Substitutions in a minibinder directed at a DUF2812 domain-containing protein

The surface covered by the binder is a largely aromatic and aliphatic patch, formed by an exposed strand edge and nearby loops, on a DUF2812 domain-containing protein from Proteiniclasticum sp. QWL-01. The binder has 64 residues. All structures and changes in binding described here are computed, not measured.

Target sequence: MMKKFKLYYDKDKEEAFLNDMSAKGYAMKRFFLGMYTFENCQPNEYTYRVDLISDKTVEQRNELYDLIRDSGGELVQTWGIWAIFRKKGNFELYTDPESQIK

Starting binder sequence: QLNLSQFSSSTLVKMARGVKRLIANGLKEPVEIDLEKEEEEEEYTEEEAKEIILIYYILRMNQQ

The two are predicted to dock like this:
Amino acid sequence: MMKKFKLYYDKDKEEAFLNDMSAKGYAMKRFFLGMYTFENCQPNEYTYRVDLISDKTVEQRNELYDLIRDSGGELVQTWGIWAIFRKKGNFELYTDPESQIK
Amino acid sequence: QLNLSQFSSSTLVKMARGVKRLIANGLKEPVEIDLEKEEEEEEYTEEEAKEIILIYYILRMNQQ
Repeated sequence: MMKKFKLYYDKDKEEAFLNDMSAKGYAMKRFFLGMYTFENCQPNEYTYRVDLISDKTVEQRNELYDLIRDSGGELVQTWGIWAIFRKKGNFELYTDPESQIK
Repeated sequence: QLNLSQFSSSTLVKMARGVKRLIANGLKEPVEIDLEKEEEEEEYTEEEAKEIILIYYILRMNQQ
């Protein structure tokens, strides 16, 4: 079990960190106040996405979680308005081309 | 529900130091907390560290 303490406030940078850890063979198990706990995995076994869900009702959050699961992903953890998802392999969890302003 | 009992006093101080650094850089650059760094004299009491850690909790909970 590996632990890293890193304090993030930027979802894109946290997402990049989790994907970098996956590339190194570490899969996130748990997050709490900057503490990330990792398990060993195959390098790049998971691809991560970090989203802010403050604009969603409980019902909309549950719909999002179901959509992620239907696509083969899973919710790893939430912390307030932060949600961390992952999929196995190199699947894009976020396939919306408009996420890039075109 | 914020339960800090899982962290040792020295860990809490390291976390608090990291939170102060994150705030000082305008929340823009992530801060890595070095768990193996030997502590100099304790910079914060355990209670002070908990208060500082709560700032990070609140900041992330309310990010816009």

At the outset, a short binder strand pairs with target Phe5 and Leu7. The binder's N-terminal loop covers target Phe32 and Leu33, its first helix rests on target Phe5 and Leu7, and its second helix lies across target Tyr9, Leu33, Trp79 and Trp82. Each mutant is made from, and compared with, the best design so far, called the incumbent. Substitutions are always in the binder, and target residues are identified as such.

Mutant 1. Binding to the target, given Leu27→Lys and Leu59→Ile, is predicted to drop. Both leucines, one in a loop and one in the second helix, lie against target Tyr9, as do their replacements. Position 59, however, loses its backbone hydrogen bond to that tyrosine. The β-branched isoleucine may sit less comfortably in the helix, though the lysine could also be responsible. The starting design remains the incumbent.

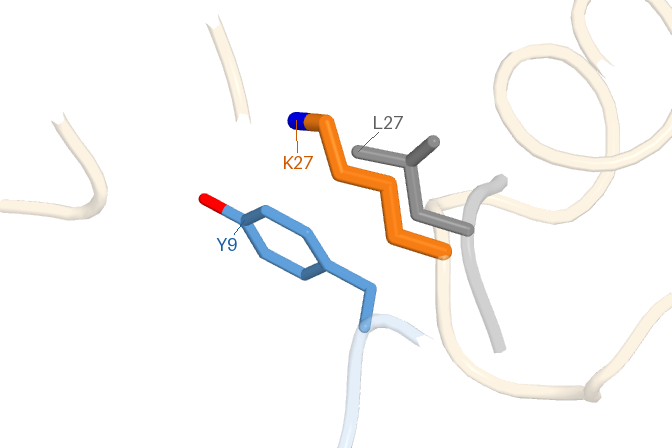
Leu27→Lys beside target Tyr9, with the old side chain in gray, the new one in orange and the target in blue. Here and below, any dashes link polar atoms that lie close in one sampled model; a bond that most other predictions lack is treated as absent in the text.

Mutant 2. The variant with Leu4→Val, Leu27→Asn, Glu29→Val and Met61→Gln is predicted to be less able to bind. Val29 cannot form the salt bridge that Glu29 makes with target Lys13. In the N-terminal loop, both position 4 and the unchanged Leu2 lose touch with target Phe32. Asn27 and Gln61 still meet target Tyr9 and Gly80, respectively, but with more polar side chains. The cost cannot be assigned to any one change, and none is kept.

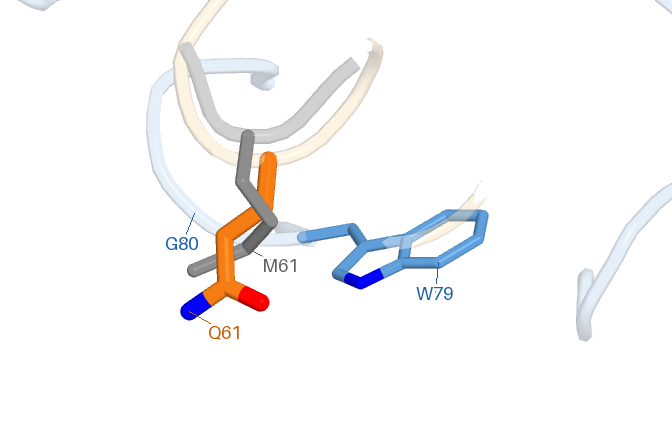
Met61→Gln with target Trp79 and Gly80.

Mutant 3. With Leu22→Met and Leu27→Asn applied, predicted binding is reduced. In the incumbent, Leu22 of the first helix only grazes target Leu7, while Leu27 rests on target Tyr9. The mutant cannot be placed reliably on the target, so its contacts are unknown. A small amide is plausibly a poorer cover for an aromatic ring than leucine. The incumbent stands.

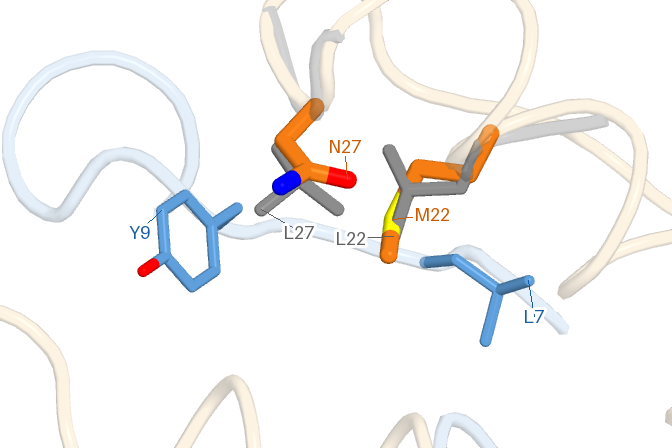
Leu27→Asn and Leu22→Met with target Leu7 and Tyr9.

Mutant 4. It seems from the modelling that Leu27→Ile and Leu59→Phe, when placed in the incumbent, are unfavorable to binding. Both preserve hydrophobic character next to target Tyr9, but alter the branching or bulk of the side chain. No dependable bound arrangement emerges. Shape may therefore matter here as well as hydrophobicity, and both leucines are retained.

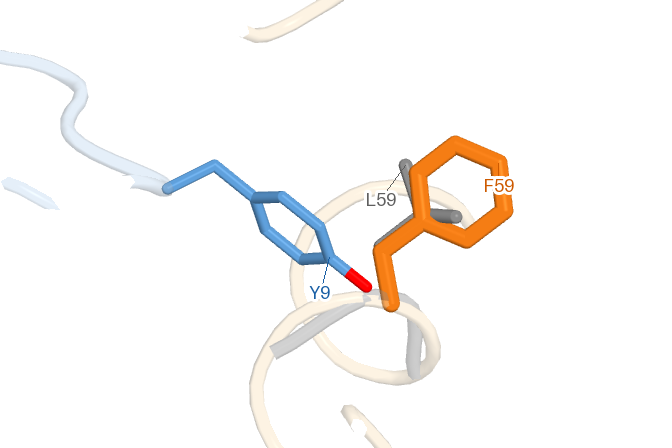
Leu59→Phe beside target Tyr9.

Mutant 5. Val31→Ile with Glu32→Val probably makes little difference to predicted binding. Both positions belong to the binder's strand. Ile31 keeps the backbone hydrogen bond and side-chain contact with target Leu7, and Val32 lies against target Lys6 as the glutamate does. Elsewhere, binder Ile53 loses contact with target Leu33. The tolerance is reasonable, since β-branched residues suit strands and the pairing runs through the main chain. The incumbent is unchanged.

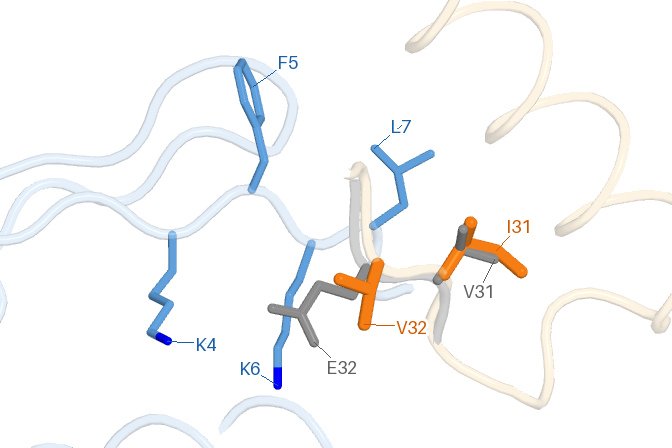
Val31→Ile and Glu32→Val along target Lys4, Phe5, Lys6 and Leu7.

Mutant 6. Binding, given Gln6→Leu, Leu27→Lys, Glu32→Asp and Ile55→Ala, is expected to fall. In the incumbent, Gln6 hydrogen-bonds to target Arg30 and touches target Phe32, Leu27 and Glu32 meet target Tyr9 and Lys6, and Ile55 has no stable partner on the target. A leucine side chain cannot make the glutamine's bond, and aspartate is a weak strand former. These remain conjectures because the mutant's placement is uncertain. It is set aside.

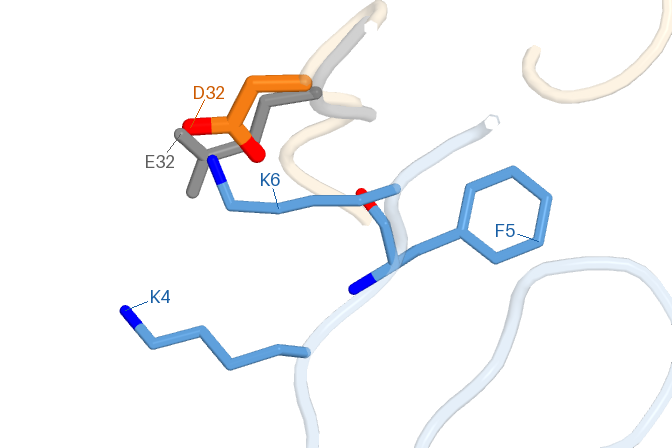
Glu32→Asp near target Lys4, Phe5 and Lys6.

Mutant 7. The variant with Val19→Met, Leu27→Met, Tyr57→Trp and Leu59→Phe is predicted to be far less able to bind. All the original residues sit at the interface: Val19 on target Leu7, the leucines on target Tyr9, and Tyr57 on target Leu33 and Trp79. The replacements are longer or bulkier and may together crowd it, although no trustworthy complex is available to show this. Nothing is carried forward.

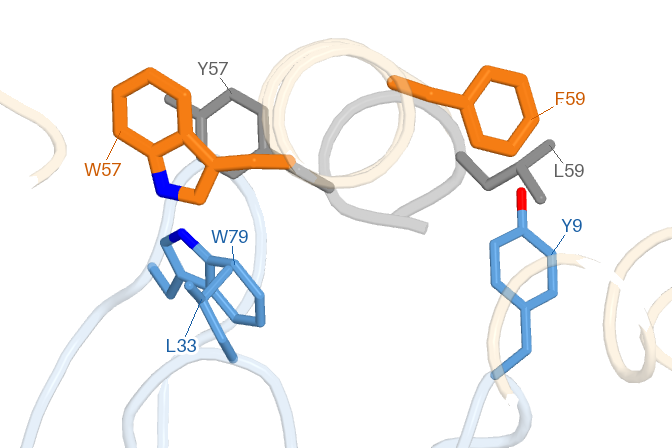
Tyr57→Trp and Leu59→Phe with target Tyr9, Leu33 and Trp79.

Mutant 8. With Leu22→Phe and Ile33→Met applied, predicted binding is enhanced. Where Leu22 only brushes target Leu7, Phe22 lies against target Leu7, Tyr8 and Tyr9. Met33 preserves the backbone pairing and contact with target Phe5 but gives up target Leu7. Also lost are the salt bridge from Glu29 to target Lys13 and the contacts of Met15 with target Leu33 and Gln63 with target Leu52. Broader coverage by the phenyl ring is a likely source of the gain, though it is not tested alone. This mutant becomes the incumbent.

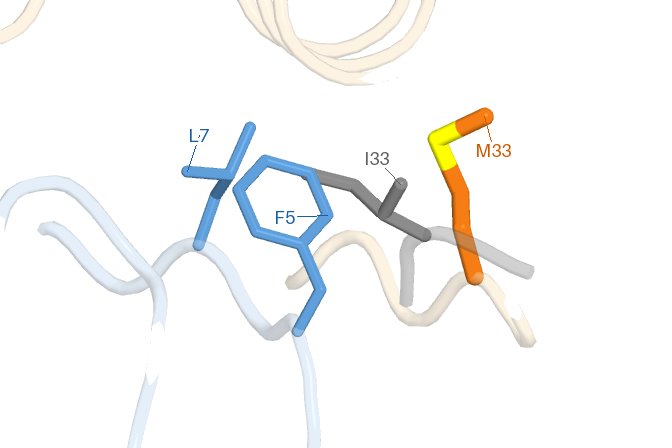
Ile33→Met with target Phe5 and Leu7.

Mutant 9. Gly18→Ala, Glu41→Lys, Ile58→Arg and Arg60→Asp, placed together in the incumbent, appear strongly favorable to predicted binding. Arg60, in the second helix, reaches the backbone of target Tyr8, forms a salt bridge with target Glu14 and touches target Phe31. Asp60 gives these up, but stays against target Trp79 and Trp82, hydrogen-bonds to both, and makes a backbone bond with target Ile81. A short acceptor may suit these tryptophans better than a long cation does. Ala18 makes firmer contact with target Phe5 than glycine and should also steady the first helix. Nearby, Asn62 gains target Ile81 while Gln63 leaves target Tyr9. Positions 41 and 58 have no persistent target contact before or after. The credit cannot be divided, and the whole set passes into the new incumbent.

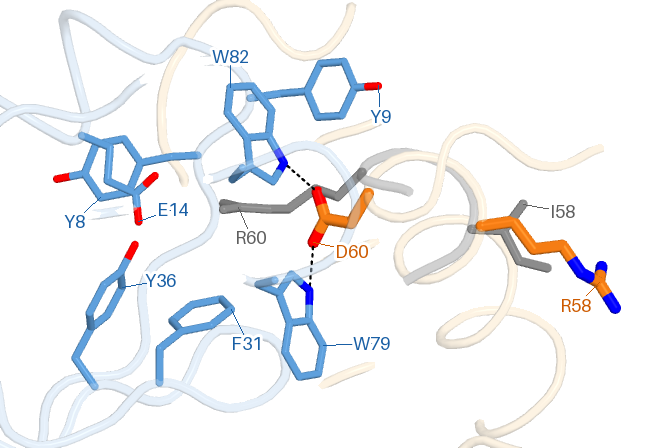
Arg60→Asp and Ile58→Arg with target Tyr8, Tyr9, Glu14, Phe31, Tyr36, Trp79 and Trp82.

Mutant 10. Asn25→Gln with Asn62→Tyr probably leaves predicted binding about level. Position 25, in the first helix, does not engage the target with either amide. In the C-terminal loop, Tyr62 only skims target Ile81, against which Asn62 rests. The larger ring thus adds no useful contact at this margin, and the incumbent is kept.

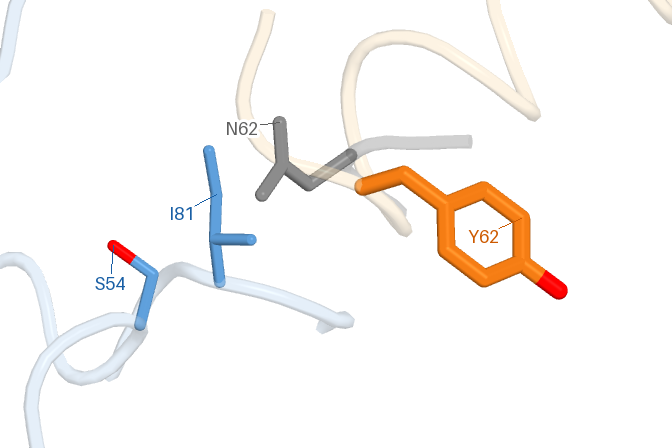
Asn62→Tyr near target Ser54 and Ile81.

Mutant 11. Binding, given Leu2→Ile, Val31→Asp, Tyr56→Phe and Met61→Gln, is predicted to drop sharply. Asp31 introduces a charge where valine pairs with and covers target Leu7. Phe56 lacks the hydroxyl available for the bond from Tyr56 to the backbone of target Tyr8. Position 2 changes shape over target Phe32 and Leu33, and position 61 becomes polar beside target Trp79 and Gly80. The aspartate is a natural suspect, but the binding mode is too uncertain to confirm a cause. The mutant is discarded.

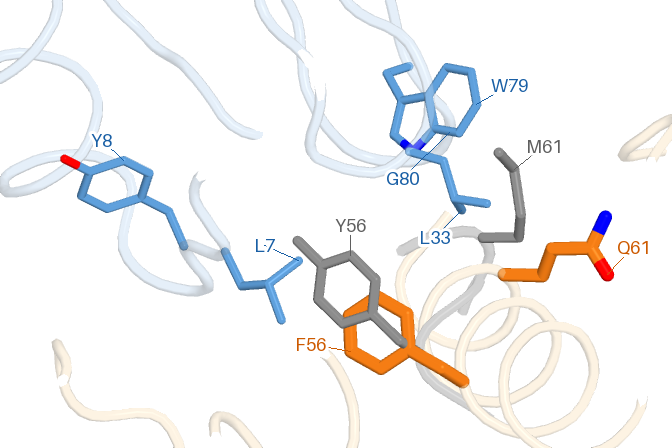
Tyr56→Phe and Met61→Gln, overlaid on the incumbent's pose, with target Leu7, Tyr8, Leu33, Trp79 and Gly80.

Mutant 12. The variant with Leu2→Val and Leu59→Lys is computed to be much less able to bind. Val2 still covers target Phe32 and Leu33. Lys59 keeps the backbone bond to target Tyr9 but no longer lies against it. The neighboring Asp60 loses its packing against target Trp79 and Trp82 and its backbone bond to target Ile81, while binder Leu35 picks up target Met35. The pattern suggests that the end of the second helix is unsettled, perhaps by the new charge. The incumbent stays.

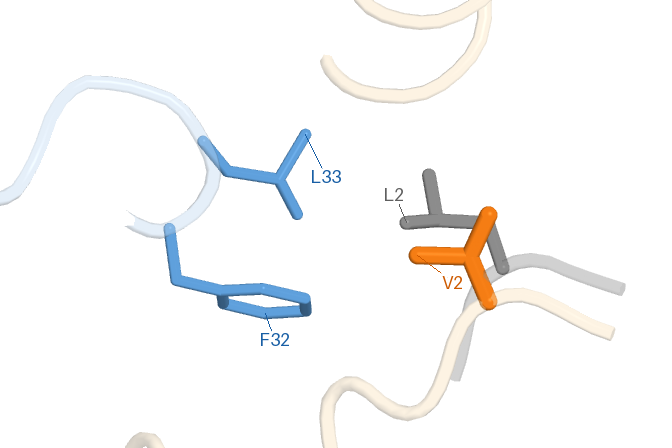
Leu2→Val with target Phe32 and Leu33.

Mutant 13. With Tyr56→Trp and Asp60→Ser applied, binding is expected to be enhanced. Tyr56 touches target Leu7 and bonds to the backbone of target Tyr8. Trp56 instead spans target Leu7, Tyr9 and Leu33, and bonds to the backbone of the last. Ser60 packs less than aspartate but retains a hydrogen bond to target Trp79 and a backbone bond to target Trp82. Met15 loses contact with target Leu33, and Leu59 its packing against target Tyr9. The indole may fill this hydrophobic space better, with the small serine leaving it room. The pair is adopted as the incumbent.

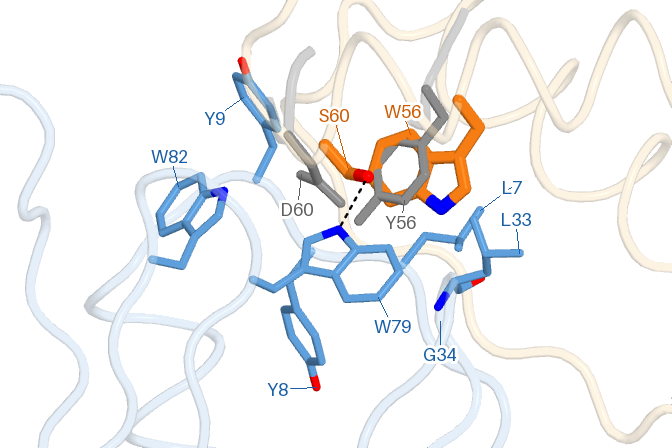
Asp60→Ser and Tyr56→Trp with target Leu7, Tyr8, Tyr9, Leu33, Gly34, Trp79 and Trp82.

Mutant 14. In the model, Leu2→Trp, Gln6→Val, Val19→Met and Glu32→Asp together seem unfavorable to binding. Trp2 keeps target Leu33 but loses target Phe32, which Val6 now scarcely reaches. Asp32 preserves the salt bridge that Glu32 makes with target Lys6 in the incumbent. Met19 extends onto target Leu7 and Leu33, while Trp56 loses both its contact and its hydrogen bond with target Leu33. The methionine may be competing with the indole for space. These substitutions are not retained.

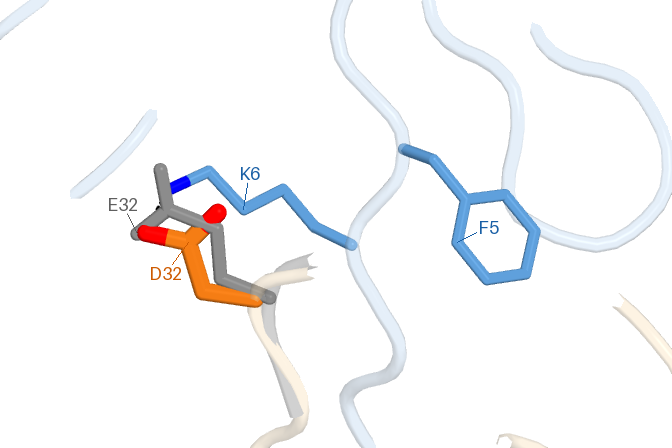
Glu32→Asp with target Phe5 and Lys6.

Mutant 15. Gln6→Asn with Leu27→Tyr probably impairs binding in the model. The shorter Asn6 no longer holds contact with target Phe32, whereas Tyr27 still lies against target Tyr9. Leu59 regains that tyrosine, and binder Leu35 shifts from target Phe5 to target Met35. Trp56 again parts from target Leu33, which suggests a change in seating beyond the substituted sites. The incumbent holds.

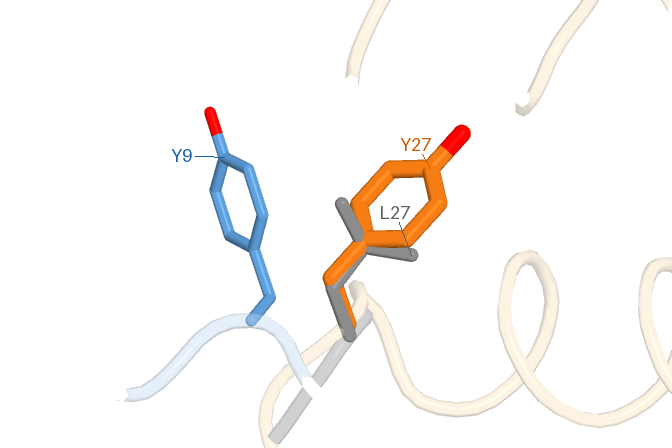
Leu27→Tyr beside target Tyr9.

Mutant 16. Binding, given Phe22→Ile and Pro30→Arg, is predicted to fall steeply. Isoleucine removes the ring that covers target Leu7, Tyr8 and Tyr9. Arginine replaces a rigid loop residue resting on target Tyr8 and Lys13, and could bring a positive charge close to that lysine. Either might be damaging, but no well-defined complex is obtained to distinguish them. Neither is kept.

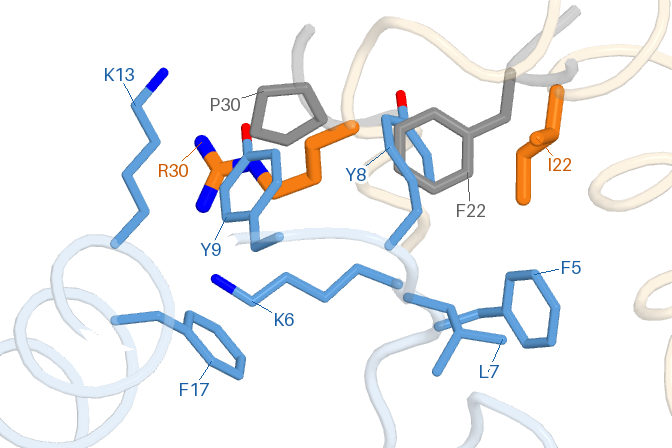
Pro30→Arg and Phe22→Ile with target residues Phe5 to Tyr9, Lys13 and Phe17.

Mutant 17. The variant with Gln6→Ala and Ser60→Lys is predicted to be less able to bind. Ala6 loses target Phe32. Lys60 restores much of the original arginine's arrangement, bonding to the backbone of target Tyr8, pairing with target Glu14 and lying against target Trp79 and Trp82. However, the bonds from position 60 to target Trp79 and from Trp56 to target Leu33 disappear. The added salt bridge apparently does not offset the losses, and the incumbent is unchanged.

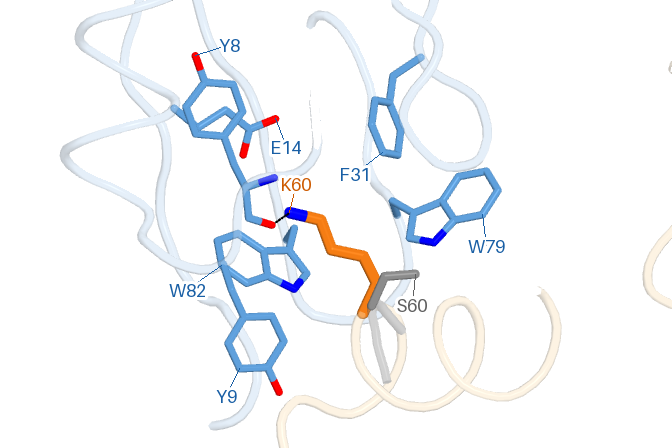
Ser60→Lys with target Tyr8, Tyr9, Glu14, Phe31, Trp79 and Trp82.

The best design overall is mutant 13, which is predicted to bind far better than the starting design and has a confidently modelled interface. Relative to the start, it carries Gly18→Ala, Leu22→Phe, Ile33→Met, Glu41→Lys, Tyr56→Trp, Ile58→Arg and Arg60→Ser.

Final binder sequence: QLNLSQFSSSTLVKMARAVKRFIANGLKEPVEMDLEKEEEKEEYTEEEAKEIILIWYRLSMNQQ

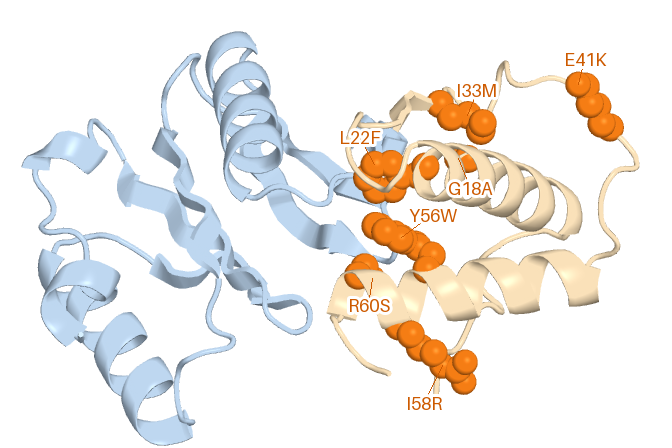
The final complex, with the target in pale blue, the binder in pale orange and side chains that differ from the start as orange spheres.

The predictions favor a binder that pairs its strand with the target's exposed edge, using hydrophobic residues at positions 31 and 33 opposite target Leu7 and Phe5. Around this pairing they favor aromatic cover, with Phe22 over target Leu7, Tyr8 and Tyr9, Trp56 spanning target Leu7, Tyr9 and Leu33, and Tyr57 against target Leu33 and Trp79. At position 60, the preferred designs have a short polar side chain able to hydrogen-bond to target Trp79. Ala18 against target Phe5, Leu27 and Leu59 beside target Tyr9, Pro30 against target Tyr8, and Leu2 and Gln6 over target Phe32 are best preserved, while positions 25, 32 and 62 appear more tolerant.

Because the substitutions are all tested in groups, the cautions are likewise inferences. The predictions disfavor charge at positions 27, 31 and 59, added bulk at position 19, loss of the ring at position 22, and a long cation at position 60. Salt bridges to target Lys13 and Glu14 appear dispensable, and seem not worth gaining at the expense of close hydrophobic fit.